# Side-chain changes in a nanobody against an Oceanirhabdus phosphoesterase

The starting design is a 117-residue nanobody (VHH) that sits on a loop-rich surface of a phosphoesterase from Oceanirhabdus. All structures and binding effects here are computed, so experiments might show something different.

Target sequence: MKIAVLSDTHGNKSMMSRAVEKIQHCDVVIHLGDNDRDVEYLRRYIELPFHVVRGNCDFGSKAPNELLQHVGGKKILMTHGHKYNVKYSLMRLIYRGEEADADIILFGHTHAPMKEYNQNTLIMNPGSVGNPRMGPATIGLIEIKGEVIQSSIVEI

Starting nanobody: QVQLVESGGGLVQAGDSLRLSCAASGRTSDIDAMGWFRQAPGKERERVASIDVDTDDTDYADSVKGRFTISRDNAKRTLYLQMNTLKPEDTAVYYCAAKDEDDKIYWGQGTQVTVSS

Numbering is sequential along each chain, with no antibody scheme. Residues belong to the nanobody unless marked as the target's.

A33 in CDR1, framework F37, and K99 and I105 in CDR3 gather around target F59, while D32, D52 and K99 hydrogen-bond to target N56. D57, D62 and D103 form salt bridges with target R133, K13 and R54, respectively. Like charges meet where R47 nears target R37 and D52 nears target D34.

Each mutant is compared with the parent sequence, the best design up to that point.

## D32Q and K104E

What follows from removing a CDR1 charge and reversing one in CDR3?

Prediction: Binding is about unchanged, and the parent stays. Q32 leaves target N56 for the backbone of target H82, while position 104 has no lasting partner. K99 gains backbone hydrogen bonds, but D59 loses target H10, so the effects may cancel.

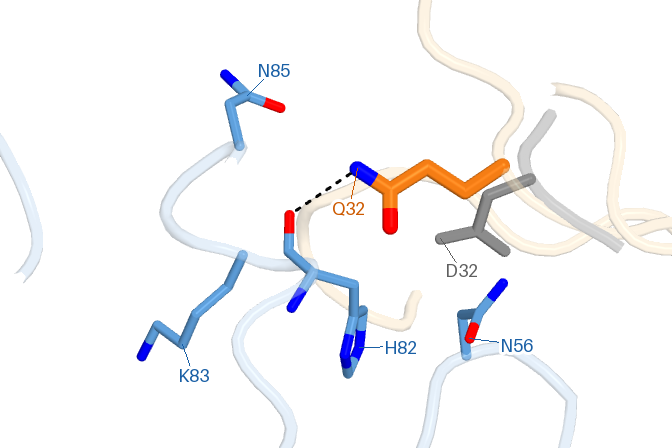
D32Q near target N56 and H82, with the old side chain gray, the new one orange and target residues blue. The close-ups each come from a single predicted structure, whose polar contacts are dashed; a bond that most other predictions lack is treated as absent in the text.

## T55I and D102S

How does a more hydrophobic CDR2 residue fare alongside one less acid in CDR3?

Prediction: The pair is harmless but is not kept. T55 only grazes target K87 and R133, whereas I55 rests against both and against target H111. This extra contact brings no evident benefit. Neither residue at 102 engages the target steadily.

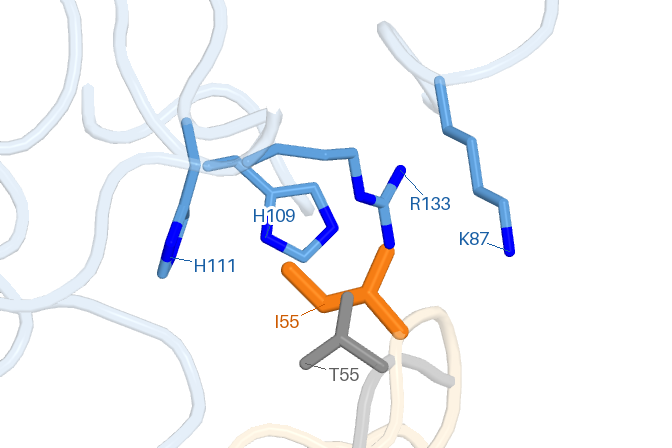
T55I among target K87, H109, H111 and R133.

## T55I and I105T

What if T55I comes with a smaller, polar residue at 105?

Prediction: The mutant scores level with the parent, which stays. I55 sits as in the previous mutant, and T105 preserves contact with target F59. Salt bridges shift: D54 and D59 gain them with target K87 and R37, while D57 loses its bridge to target R133.

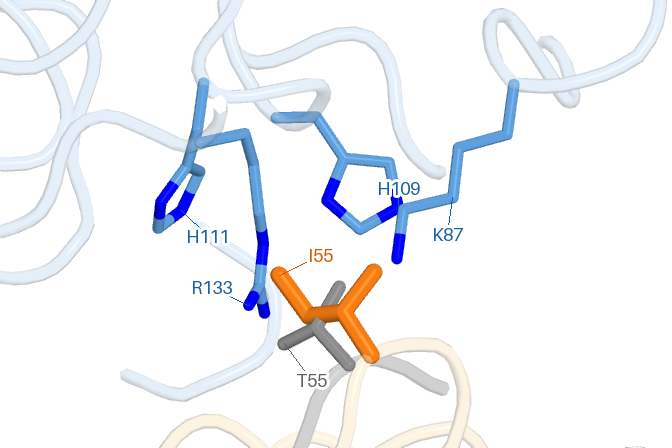
T55I beside target K87, H111 and R133.

## D32Q, T55I and K99I

Does isoleucine suit position 99 in this company?

Prediction: Binding is weaker, and the changes are dropped. Isoleucine cannot supply lysine's side-chain hydrogen bond to the target N56 backbone. However, the mutant has no reliable pose, so the cause remains open.

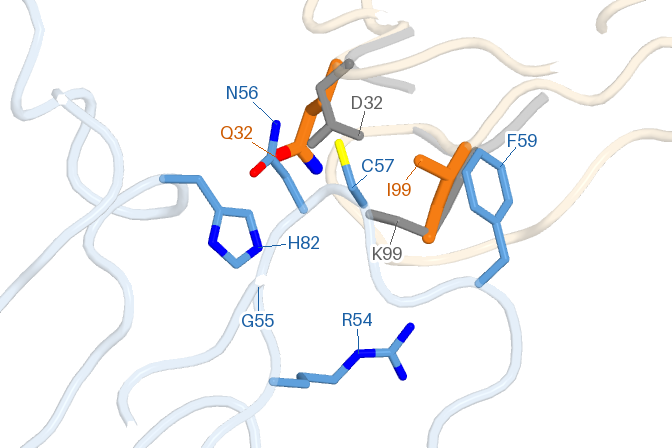
K99I and D32Q near target N56, F59 and H82.

## D32Q, D57S and K99I

What if D57S accompanies D32Q and K99I instead?

Prediction: This set is also expected to reduce affinity and is discarded. Serine lacks the charge that pairs D57 with target R133, but the modelled complex is too uncertain to blame any one change.

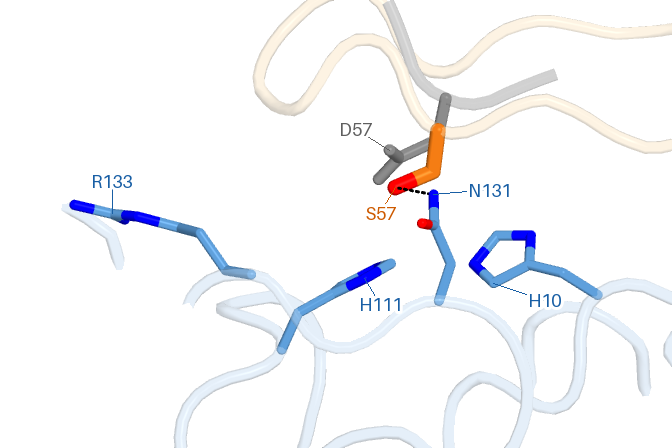
D57S with target H10, H111, N131 and R133.

## D32Q, K99I and I105T

And what if the third change is I105T?

Prediction: Binding is much stronger, and this mutant becomes the parent. I99 gives up lysine's hydrogen bond and lies against target C57, D58 and F59. T105 retains target F59 and hydrogen-bonds to the target G60 backbone, while Q32 touches target N56 without the former backbone bond. Elsewhere, E101 and D103 gain hydrogen bonds to target K83 and H82, respectively, and D62 loses its salt bridge.

A hydrophobic side chain beside the aromatic ring, with a hydroxyl serving the nearby backbone, plausibly suits this loop. Yet each change has already appeared without a gain, so the credit belongs to the combination.

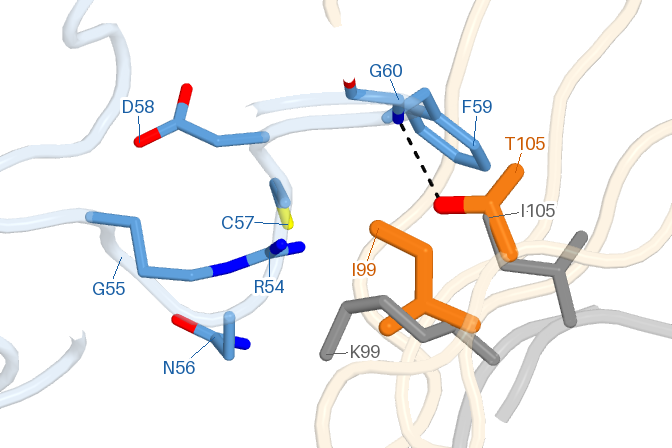
K99I and I105T along target C57, D58, F59 and G60.

## D59N and D103R

What happens when one interface aspartate turns neutral and another positive?

Prediction: A large loss follows, and the parent stays. In the parent, D59 hydrogen-bonds to target H10, and D103 engages target R54, N65, H82 and K83. Arginine at 103 could repel the basic residues there, though no dependable pose confirms this.

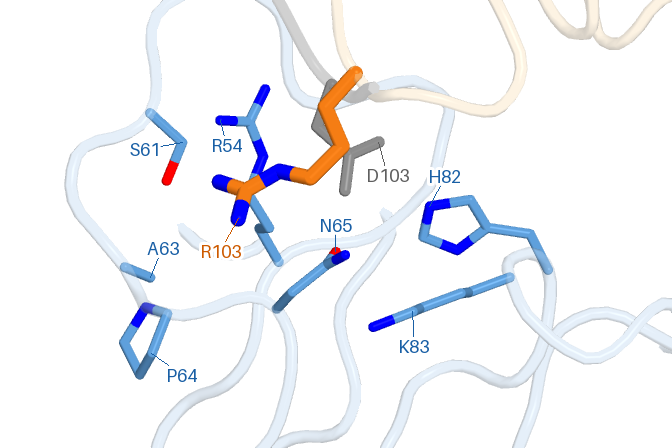
D103R near target R54, N65, H82 and K83.

## T55I, D57S and T58I

How does the parent respond to these CDR2 changes?

Prediction: They are expected to enhance affinity, and all carry forward. I55 turns a glancing approach into packing against target K87, H111 and R133, and its backbone hydrogen-bonds to that arginine. S57 trades the salt bridge to target R133 for a hydrogen bond to target N131. Position 58 still has no steady contact, while W107 joins target F59. The smaller serine may help the loop settle, but no mutant isolates it.

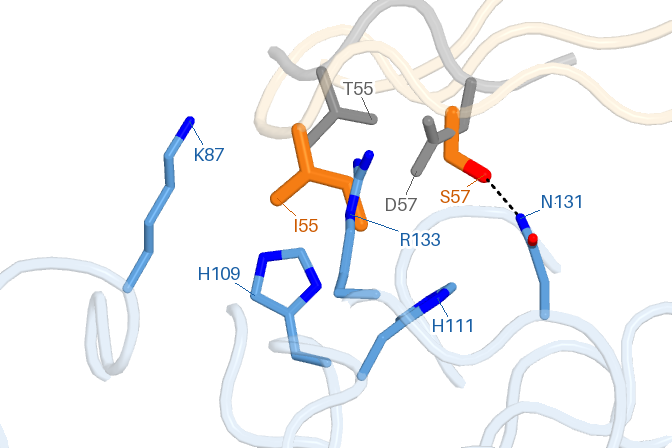
T55I and D57S with target K87, H111, N131 and R133.

## Q32D, A33V and I99K

What comes of restoring D32 and K99 while enlarging residue 33?

Prediction: The mutant scores far below the parent and is dropped. D32 finds a salt bridge with target K87, and V33 adds contact with target N56. K99 regains its hydrogen bond but loses isoleucine's packing on target C57 and D58. Close fit along this loop may matter more than the added polar bonds.

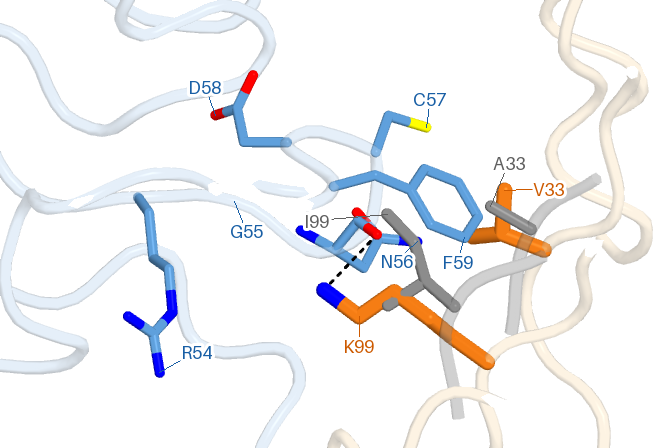
I99K and A33V beside target N56, C57, D58 and F59.

## M34W, D54E and T105L

Do larger side chains suit these three positions?

Prediction: Together they are very harmful, and none is kept. L105 still touches target F59 but has no hydroxyl for target G60, and I99 and D103 lose contacts too. These losses may outweigh the new hydrogen bond from E54 to target H109. W34, like methionine, only brushes target F59.

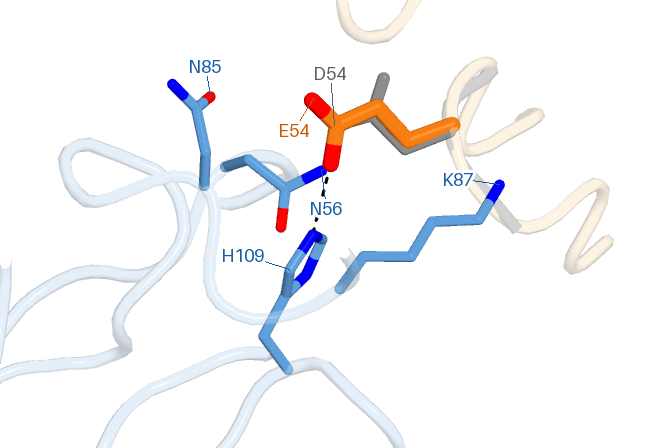
D54E near target K87 and H109.

## M34F and E101Q

What do a phenyl ring at 34 and an amide at 101 do?

Prediction: Affinity hardly moves, so the parent stays. F34 remains at the fringe of target F59. Residue 101 bonds to target K83 through its own backbone, which may explain why the swap is tolerated.

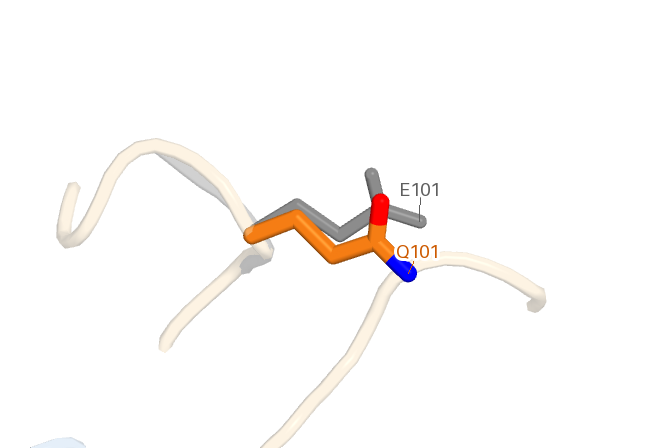
E101Q, with no target residue near enough to be drawn.

## D52L, I99R and E101Y

What if two acids go and arginine enters at 99?

Prediction: Binding is far weaker, and the set is rejected. Leucine removes the like-charge pairing with target D34, but also the group that hydrogen-bonds to target N56. Arginine puts charge where I99 meets target F59. Either could hurt, but the mutant cannot be placed with confidence.

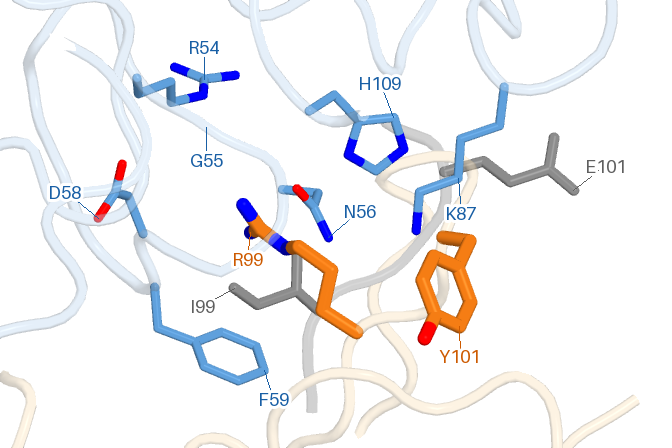
I99R and E101Y with target N56, D58, F59 and K87.

## G35P and S57R

How do proline at 35 and arginine at 57 fare?

Prediction: The loss is large, and the parent stays. G35 barely reaches target F59, but proline could distort its strand. Arginine may crowd the spot where S57 bonds to target N131. Without a trustworthy pose, both ideas are conjecture.

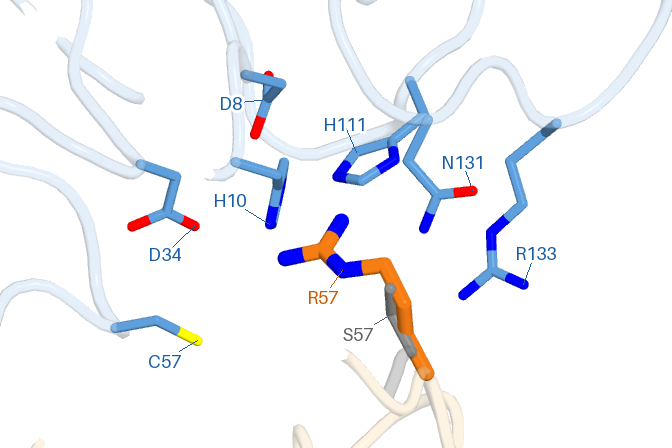
S57R laid onto the earlier design's pose, near target H10, H111, N131 and R133.

## Q32D and I99V

Can shorter side chains serve at 32 and 99?

Prediction: The pair is expected to reduce affinity sharply and is not kept. D32 only skims target N56, and V99 retains target F59 but loses target C57 and D58. Being hydrophobic may not suffice at 99 without isoleucine's reach, although Q32D could share the blame.

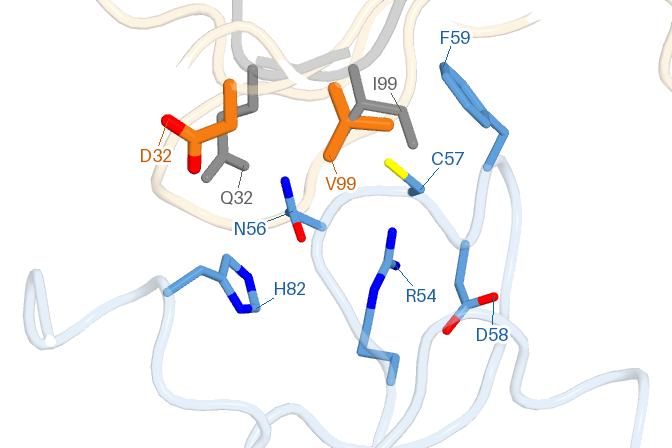
I99V and Q32D near target N56, C57, D58 and F59.

## D52G and I99V

What if I99V is paired with glycine at 52?

Prediction: This mutant also scores far below the parent and is dropped. Glycine removes the side chain that meets target N56 and C57, possibly compounding valine's shorter reach. No reliable pose is available to check this.

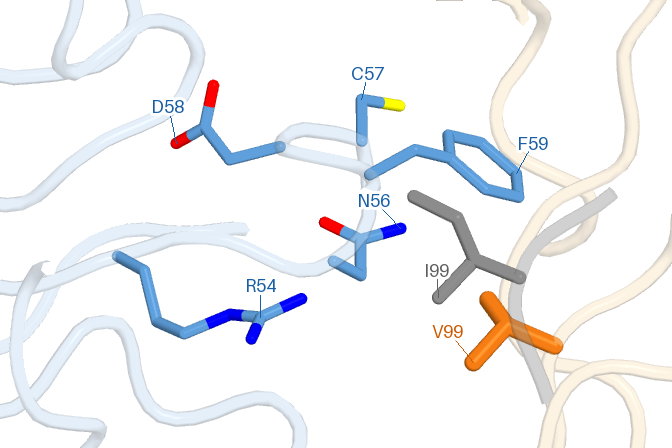
I99V beside target C57, D58 and F59.

## S57R, D102T and D103E

What does a longer acid at 103 do alongside S57R and D102T?

Prediction: The combination is very harmful, and the parent stays. D102 scarcely contacts the target, but D103 fits against target R54 and H82, where extra length might disrupt its bonds. The pose is uncertain, and S57R, present in an earlier large loss, could also be responsible.

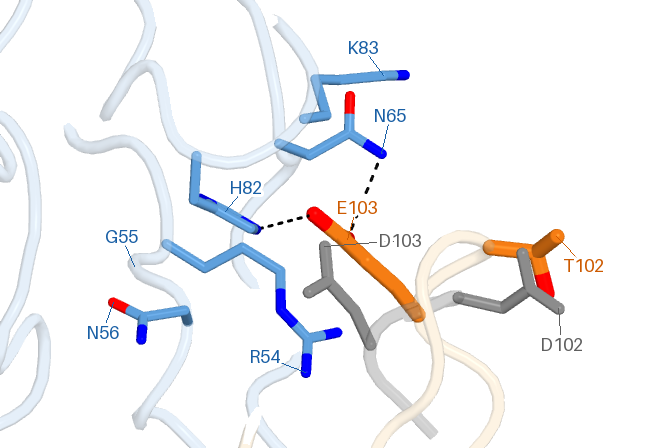
D103E and D102T near target R54, N65, H82 and K83.

## V53L and E101T

What follows from leucine at 53 and threonine at 101?

Prediction: Binding is stronger, and both changes carry forward. Residue 53 still has no steady target contact, and T101 keeps the backbone bond to target K83. Elsewhere, D54 and I55 gain contact with target H109, while A33 loses target F59. The benefit may be indirect, since the changed residues' own contacts do not explain it.

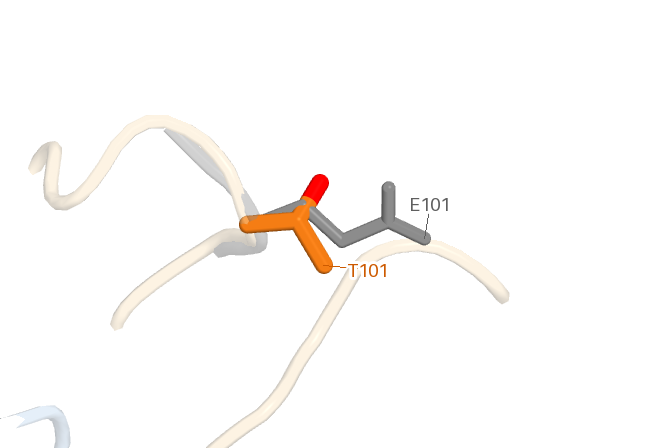
E101T, with no target residue within drawing distance.

## D54N, I55V and I58Y

How do an amide, a shorter branch and an aromatic ring suit CDR2?

Prediction: The mutant scores below the parent and is discarded. N54 loses the hydrogen bond to target H109, and V55 loses packing on target H109 and H111, although both keep their backbone bonds. Y58 finds no stable partner. Reduced contact with the histidines is a plausible cause.

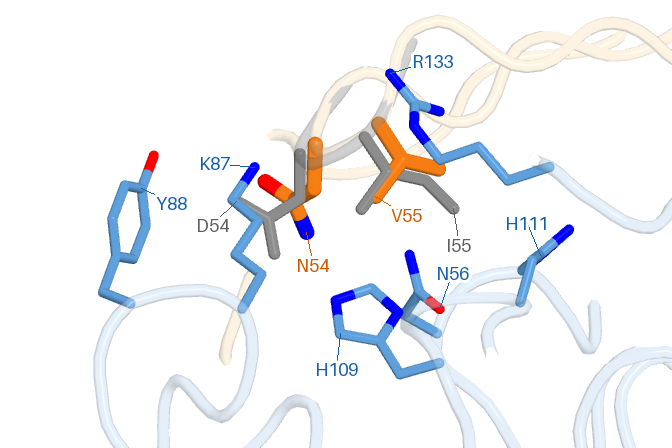
I55V and D54N near target K87, H109, H111 and R133.

## What this target wants from a binder

The best design overall carries D32Q, V53L, T55I, D57S, T58I, K99I, E101T and I105T. Its predicted binding is far stronger than the starting design's, and its interface is modelled with confidence.

Final nanobody: QVQLVESGGGLVQAGDSLRLSCAASGRTSDIQAMGWFRQAPGKERERVASIDLDIDSIDYADSVKGRFTISRDNAKRTLYLQMNTLKPEDTAVYYCAAIDTDDKTYWGQGTQVTVSS

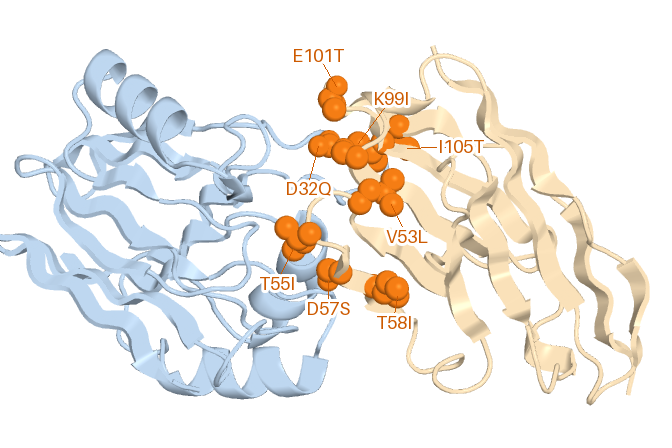
The whole final complex, with the target pale blue, the binder pale orange and side chains that differ from the start as orange spheres.

The predictions favor surrounding target F59 with F37, S50, A97, I99, T105 and W107. Position 99 appears to need a hydrophobic side chain with isoleucine's reach, and 105 a small hydroxyl-bearing one for the target G60 backbone, in combination with Q32 against target N56.

Around that center, they favor aspartates at 52 for target N56, at 59 for target H10, and at 103 for target R54, H82 and K83. In CDR2, D54 and hydrophobic I55 cover target H109 and H111, while small, polar S57 reaches target N131.

The predictions argue against charge or a shorter side chain at 99, leucine at 105, arginine at 57, proline at 35, and replacing D52 or D103. Because every mutant combines changes, these preferences for individual positions remain inferences.